# Designing a minibinder for an Aquificaceae peroxiredoxin

Target, a peroxiredoxin from Aquificaceae: MKVLLLLFTVLLLSCSSDHLYNLSLRSIDGKEIKLSQFRGKKFIVYVWSGTCVGHVEDLKRLTVVYPELEVPLVSIAVMMDVQDVKEVLQKNNIKPNYPVLADPKGEFANKVTLLFLPATIIFNERGEVLKNFPQLPPELVSLISTHK

Starting minibinder: NVKLVHNEALLRSEKGQVFRMKFDQRIPDGVDADEAILELQRLVEDIGKEIKADPDIDAKEMRKLLEKNKERIKKVFKKLGVDIDVTIEDLGLQ

Every structure here is predicted, and every effect on binding is judged by scoring those models rather than by measurement.

## 1. What do E45L and L91Y do to the starting binder?

The pair is predicted to be neutral. Binder position 45, in the first helix, only grazes target L114 as either glutamate or leucine. In the third strand, tyrosine rests against target M79 as L91 does, so the larger ring finds no new partner. The starting design remains the template, the best design so far, on which each mutant is built.

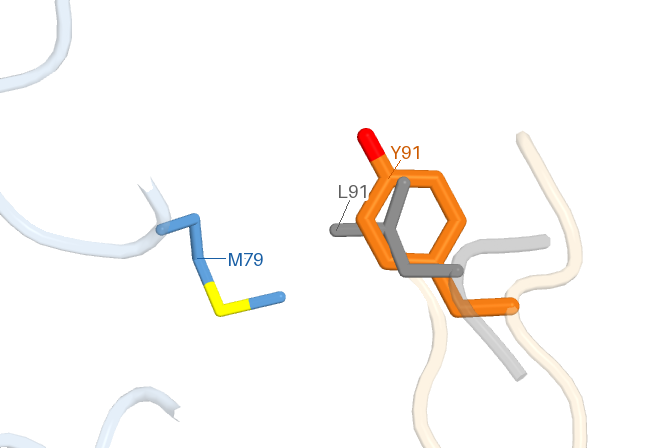
L91Y beside target M79, with the old side chain in gray, the new one in orange and target residues in blue. Each close-up shows one of several predicted models, with close polar atoms joined by dashes; the text goes by what most predictions agree on, which may be fewer bonds.

## 2. How does the binder respond to R12L and L40P?

These substitutions are predicted to impair binding and are dropped. Binder R12, in the first strand, hydrogen-bonds to the backbone of target K105 and G106 and lies against N110. Leucine has no side-chain donor and only meets target A109. In the first helix, L40P removes a contact with target F116, and proline may also distort the helix.

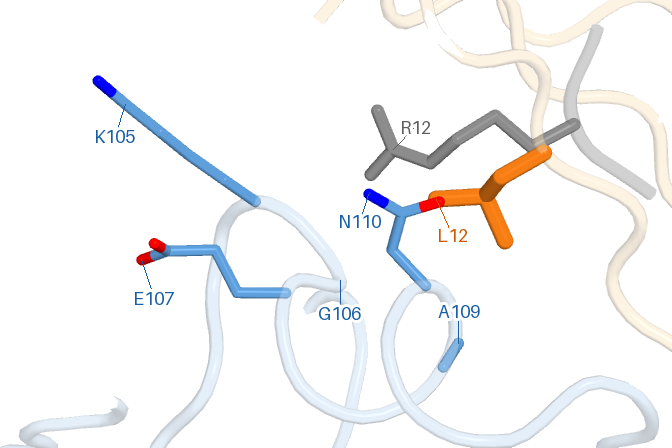
R12L with target K105, G106, E107, A109 and N110.

## 3. What follows from E71K and L80E?

The calculation favors this mutant, which becomes the template. Both positions lie in the binder's second helix, and neither has a lasting target contact before or after. Elsewhere, binder R12 gains a backbone hydrogen bond with target T113 and binder I51 settles against that residue, while binder I37 leaves target F116. Any benefit seems indirect, and the contacts do not show which substitution supplies it.

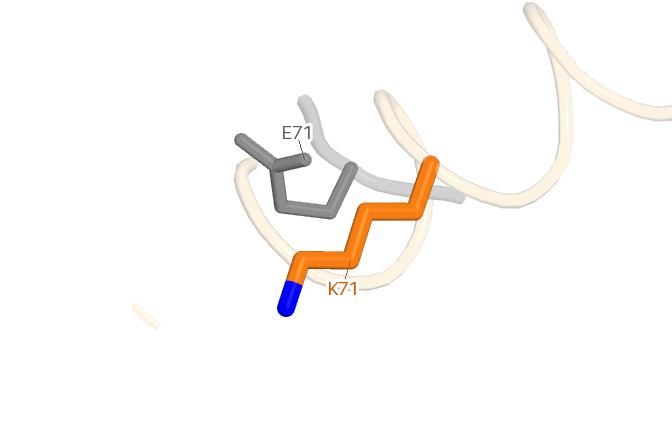
E71K, with no target residue close enough to draw.

## 4. What happens with L10A, F23R, I37G and I51E?

The set is predicted to be severely damaging and is discarded. No reliable complex emerges, so only the old contacts can be read. Binder L10 pairs its backbone with target L115, and F23, in the second strand, brushes target F116. In the first helix, I37 and I51 meet target P134 and T113. Shrinking or charging four hydrophobic side chains could plausibly undermine both the interface and the fold.

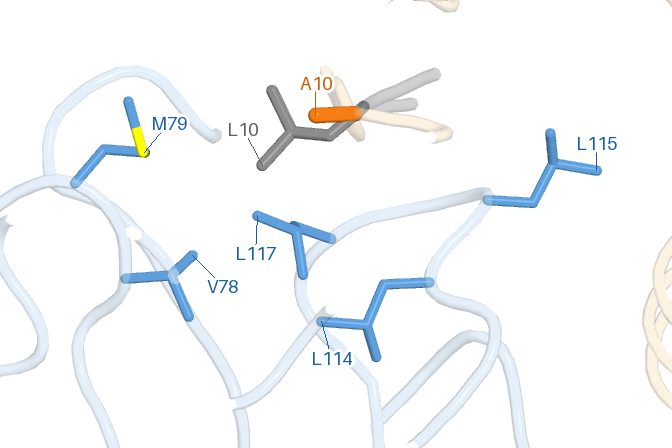
L10A with target V78, M79, L114, L115 and L117.

## 5. How do E14Q and K22L compare with the template?

They are far inferior by the score, and the template stays. Binder loop position 14 has no stable target contact in either form, and position 22, in the second strand, skims target T51 in both. Yet the binder shifts, losing the backbone hydrogen bonds from its L10 and R12 to target L115 and T113, and the bond from its D34 to target Q135. The local contacts do not explain this movement.

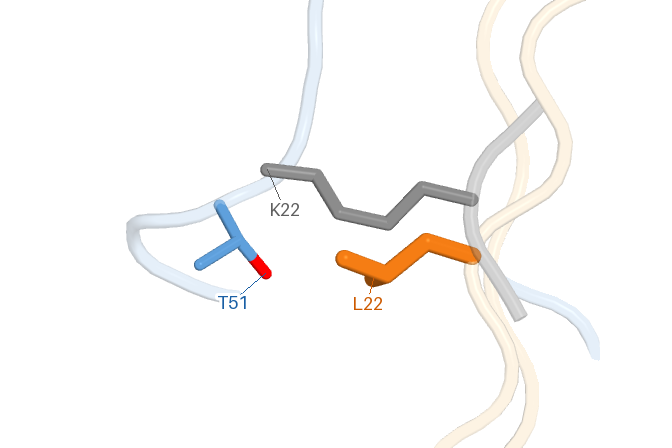
K22L beside target T51.

## 6. What is the effect of N1G, K22L, Q25M and D34Y?

Together they are predicted to be beneficial, and all four enter the template. In the binder's first helix, D34 offers one hydrogen bond to target Q135. Tyrosine instead bonds to the backbone of target P134 and spreads across P134, Q135, P137 and P138. Aromatic rings sit well against prolines, making this a plausible source of the gain, though no mutant isolates it.

Binder positions 1 and 25 stay clear of the target, and L22 lightly touches target T51 and C52. Binder L10 adds contact with target L115, and R12 moves its hydrogen bond with target N110 onto that residue's backbone. K22L also appeared in the previous mutant, so it evidently does not decide the outcome alone.

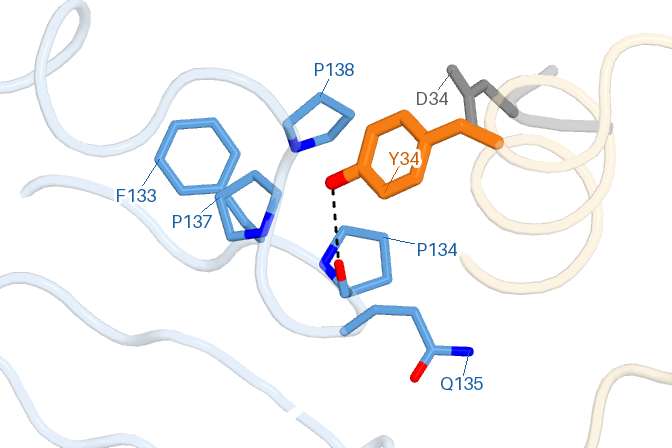
D34Y with target F133, P134, Q135, P137 and P138.

## 7. What do L10N, L11F, R12G and E45A change?

This mutant is strongly disfavored by the calculation and is set aside. Asparagine at binder position 10 keeps the backbone bond to target L115 but loses leucine's nonpolar contact with L115 and L117. Glycine at 12 gives up all of arginine's contacts with target N110 and T113. Binder positions 11 and 45 slip from target L114 toward L115. The first strand thus loses much of its grip, probably accounting for part of the drop.

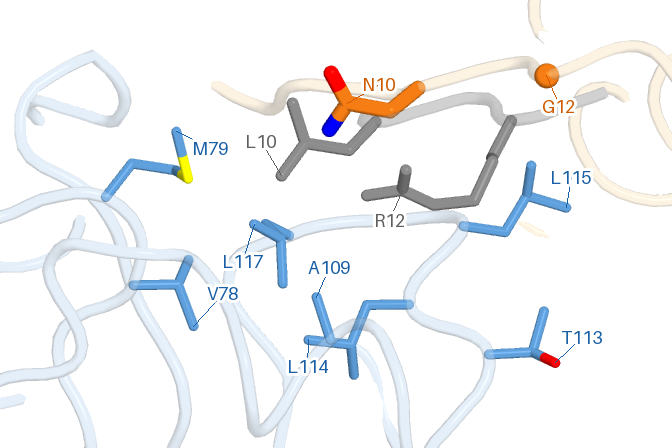
L10N and R12G with target V78, M79, A109, T113, L114, L115 and L117.

## 8. How does the template take R12F and L40A?

The pair is predicted to be deleterious and is not kept. Phenylalanine at binder position 12 lies against target G106, A109 and N110, but arginine's hydrogen bonds with N110 and T113 disappear. Binder A40 still reaches target F116, while L10 and L11 lose side-chain contact with target L115 and L114. As with R12L, a nonpolar group seems a poor substitute for a hydrogen-bond donor, although position 40 changes in both mutants.

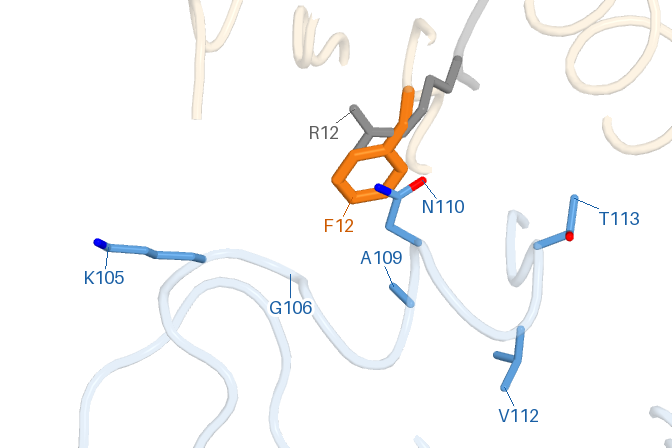
R12F with target K105, G106, A109, N110, V112 and T113.

## 9. What comes of L10Y and L22T?

They are predicted to impair binding greatly, leaving the template unchanged. Binder Y10 retains the backbone bond to target L115 and the contact with L117, but no longer nestles against L115. T22 loses the faint touch on target T51 and C52, and binder R12 loses hydrogen bonds with target N110 and T113. The bulky ring may fit less well than leucine and disturb the strand beyond it.

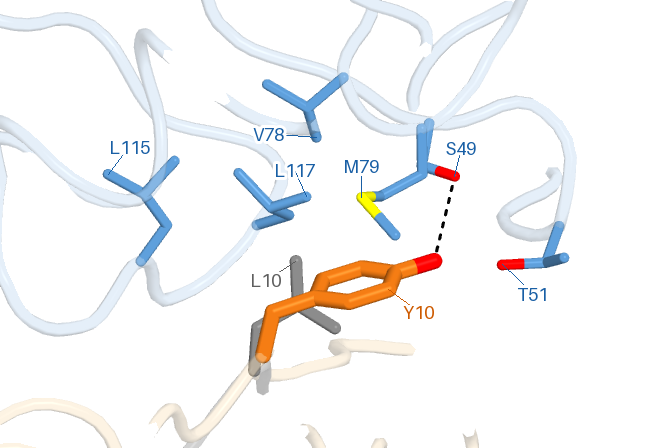
L10Y with target S49, T51, V78, M79, L115 and L117.

## 10. How do H6S, L11Y, R20Q and V44M fare?

By the score this mutant is much inferior, and it is dropped. In the binder's first strand, S6 keeps histidine's contacts with target C52 and V53 and adds a hydrogen bond to the V53 backbone, while Y11 still meets target L114. However, position 20 in the second strand loosens its hold on target T51, and helix position 44 keeps target F116 but loses L114. These modest changes do not fully explain so large a decline.

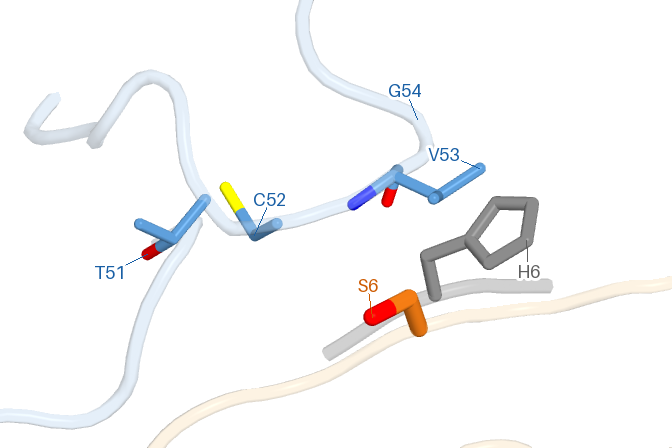
H6S with target T51, C52, V53 and G54.

## 11. What results from E8T, R20K, L22M and L40A?

The combination is predicted to be highly damaging and goes no further. Binder E8 hydrogen-bonds to target S49 and lies along L117, whereas the shorter threonine keeps only the backbone bond with L117. Binder K20 and M22 lose touch with target T51, and A40 scarcely reaches target F116. Binder R12 also releases target N110. Despite a couple of new contacts elsewhere, the interface thins in several places, which likely adds up.

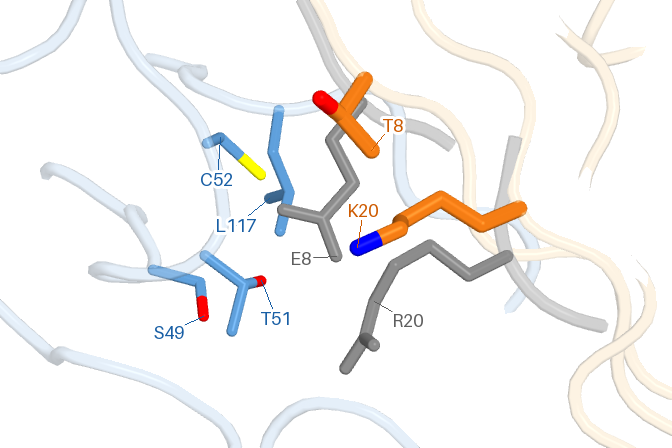
E8T and R20K with target S49, T51, C52 and L117.

## 12. What about F23H, I37V, L38R and E45R?

The calculation strongly disfavors them, so the template stands. Binder H23 loses a marginal contact with target F116, and the smaller V37 keeps target P134 but loses Q135, as does binder Y34. R38 and R45 still meet target P134 and L114. The contact losses are small for such an outcome. Placing positive charges beside nonpolar target residues may contribute.

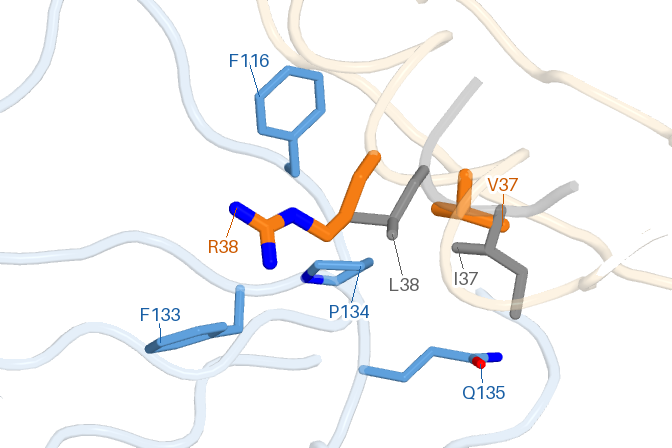
I37V and L38R with target F116, F133, P134 and Q135.

## 13. What do A9I, L11Q, Y34F and K52I bring?

This mutant is predicted to be very deleterious and is discarded. Binder F34 still covers the target prolines but lacks tyrosine's hydroxyl, and the hydrogen bond to the P134 backbone disappears. I9 presses more closely on target L114 and L115, Q11 leaves L114, and I52 loses a slight touch on target T113. Binder L10 also loses its backbone bond with target L115, so a disturbed strand could matter as much as the missing hydroxyl.

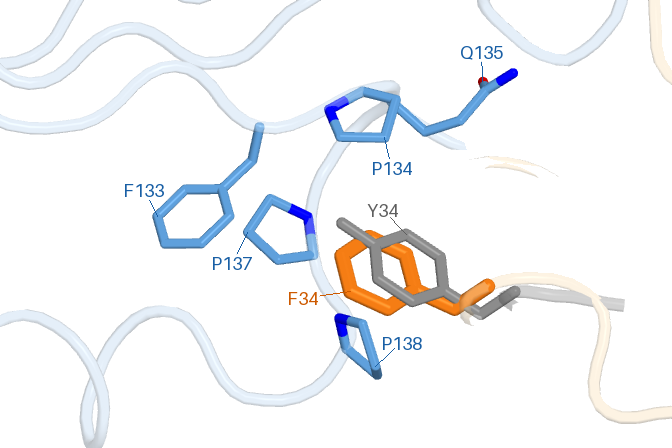
Y34F with target F133, P134, Q135, P137 and P138.

## 14. How do A9D, E45I, G48Y and I51W affect the complex?

They are predicted to impair binding severely, and none is kept. The modelled placement is too uncertain to assign new contacts. In the template, binder A9 sits lightly against target L114, L115 and F116, an unpromising place for a charge. Binder E45 meets target L114, while G48 and I51 lie by target T113, where two large rings may not fit.

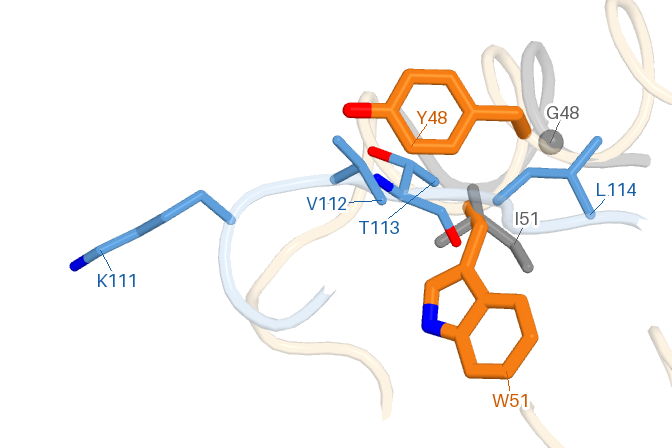
I51W and G48Y laid onto the template's pose, with target K111, V112, T113 and L114.

## 15. What is the outcome of E8H, L22N, Q41V and E45D?

The mutant is far inferior by the score and is left behind. Again there is no dependable model of the complex. Binder E8 had bonded to target S49, and Q41 had lain against target F116 and P134 while bonding to the N132 backbone, something valine's side chain cannot do. Binder L22 and E45 had touched target T51 and L114, respectively. Losing polar anchors on both strand and helix is one possible explanation.

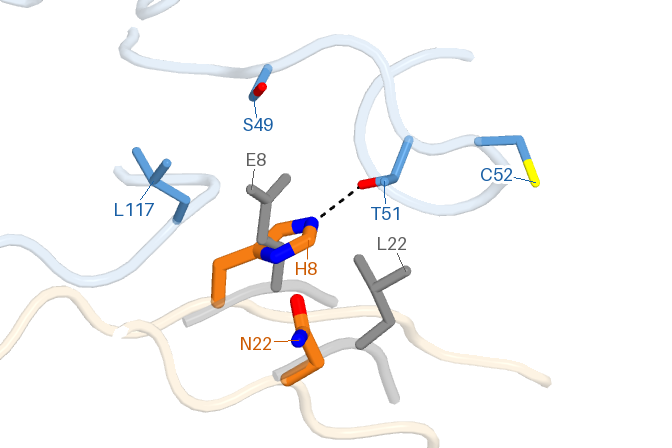
E8H and L22N with target S49, T51, C52 and L117.

## 16. What happens with Y34Q and L40Y?

The pair is predicted to be heavily damaging, and the template is retained. Binder Q34 only brushes target Q135 and P138, giving up tyrosine's broad coverage and its hydrogen bond to P134. Y40 reaches both target F116 and P134, but binder L38 loses P134 and N7 loses its bond to the target L117 backbone. A ring at 40 apparently does not replace one at 34, and may itself crowd its neighbors.

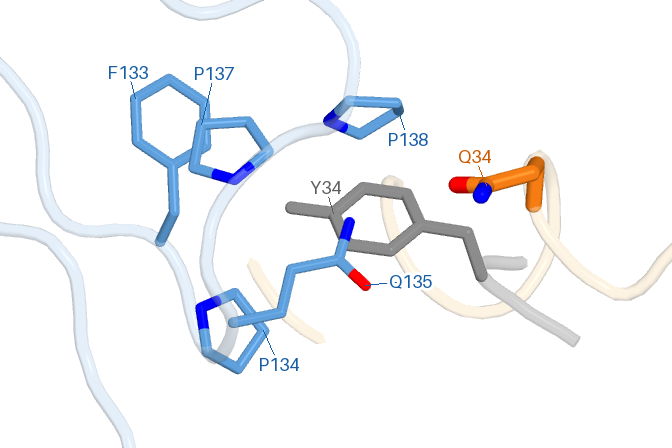
Y34Q with target F133, P134, Q135, P137 and P138.

## 17. How does the binder respond to N7D, L22P, I37K and I51F?

These substitutions are sharply disfavored by the calculation and are not adopted. Binder N7 hydrogen-bonds to target Q135 and the L117 backbone. Aspartate, lacking the amide donor, keeps only the contact with target F116. Binder K37 gains a bond to target Q135, but F51 leaves target T113 and P22 loses its slight contact with target T51 and C52. Proline may also disrupt the second strand.

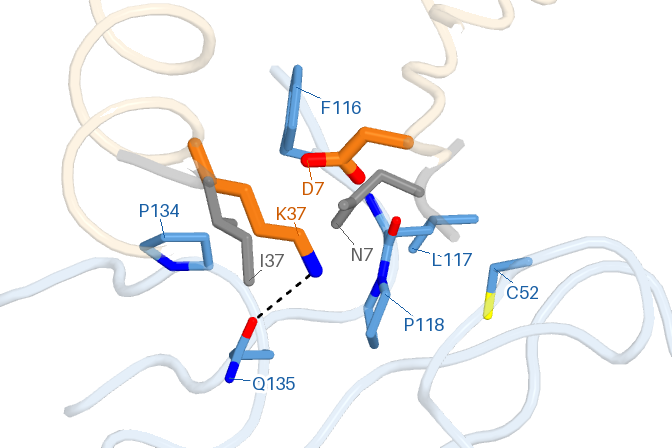
N7D and I37K with target C52, F116, L117, P118, P134 and Q135.

## Which design comes out best?

Mutant 6 does, carrying N1G, K22L, Q25M, D34Y, E71K and L80E. It is far superior to the start by the score, and its interface is predicted with confidence.

Final sequence: GVKLVHNEALLRSEKGQVFRMLFDMRIPDGVDAYEAILELQRLVEDIGKEIKADPDIDAKEMRKLLEKNKKRIKKVFKKEGVDIDVTIEDLGLQ

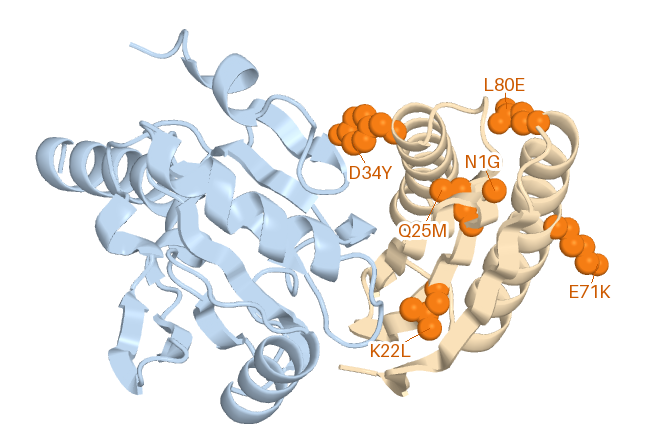
The final complex, with the target in pale blue, the binder in pale orange and side chains that differ from the start as orange spheres.

## What does this target want from a binder?

The predictions favor a binder strand running along target T113 to L117, held by backbone hydrogen bonds from binder positions 8, 10 and 12. Its preferred side chains appear to be an amide at 7, glutamate at 8 to reach target S49, a small residue at 9, leucines at 10 and 11, and arginine at 12 to bond with the backbone of target N110.

Alongside it, the predictions favor a helix covering the target's nonpolar surface. Binder L40 and V44 lie against target F116, I37 and L38 against P134, and I51 against T113, while Q41 bonds to the N132 backbone. Tyrosine at 34 offers both a ring for the proline-rich stretch from target P134 to P138 and a hydroxyl for its backbone.

The calculation disfavors mutants that strip hydrogen-bonding side chains from binder positions 7, 8, 12, 34 or 41, add charge or bulk at the close nonpolar contacts, or put proline into a helix or strand. Since every mutant combines substitutions, these preferences for individual positions remain inferences.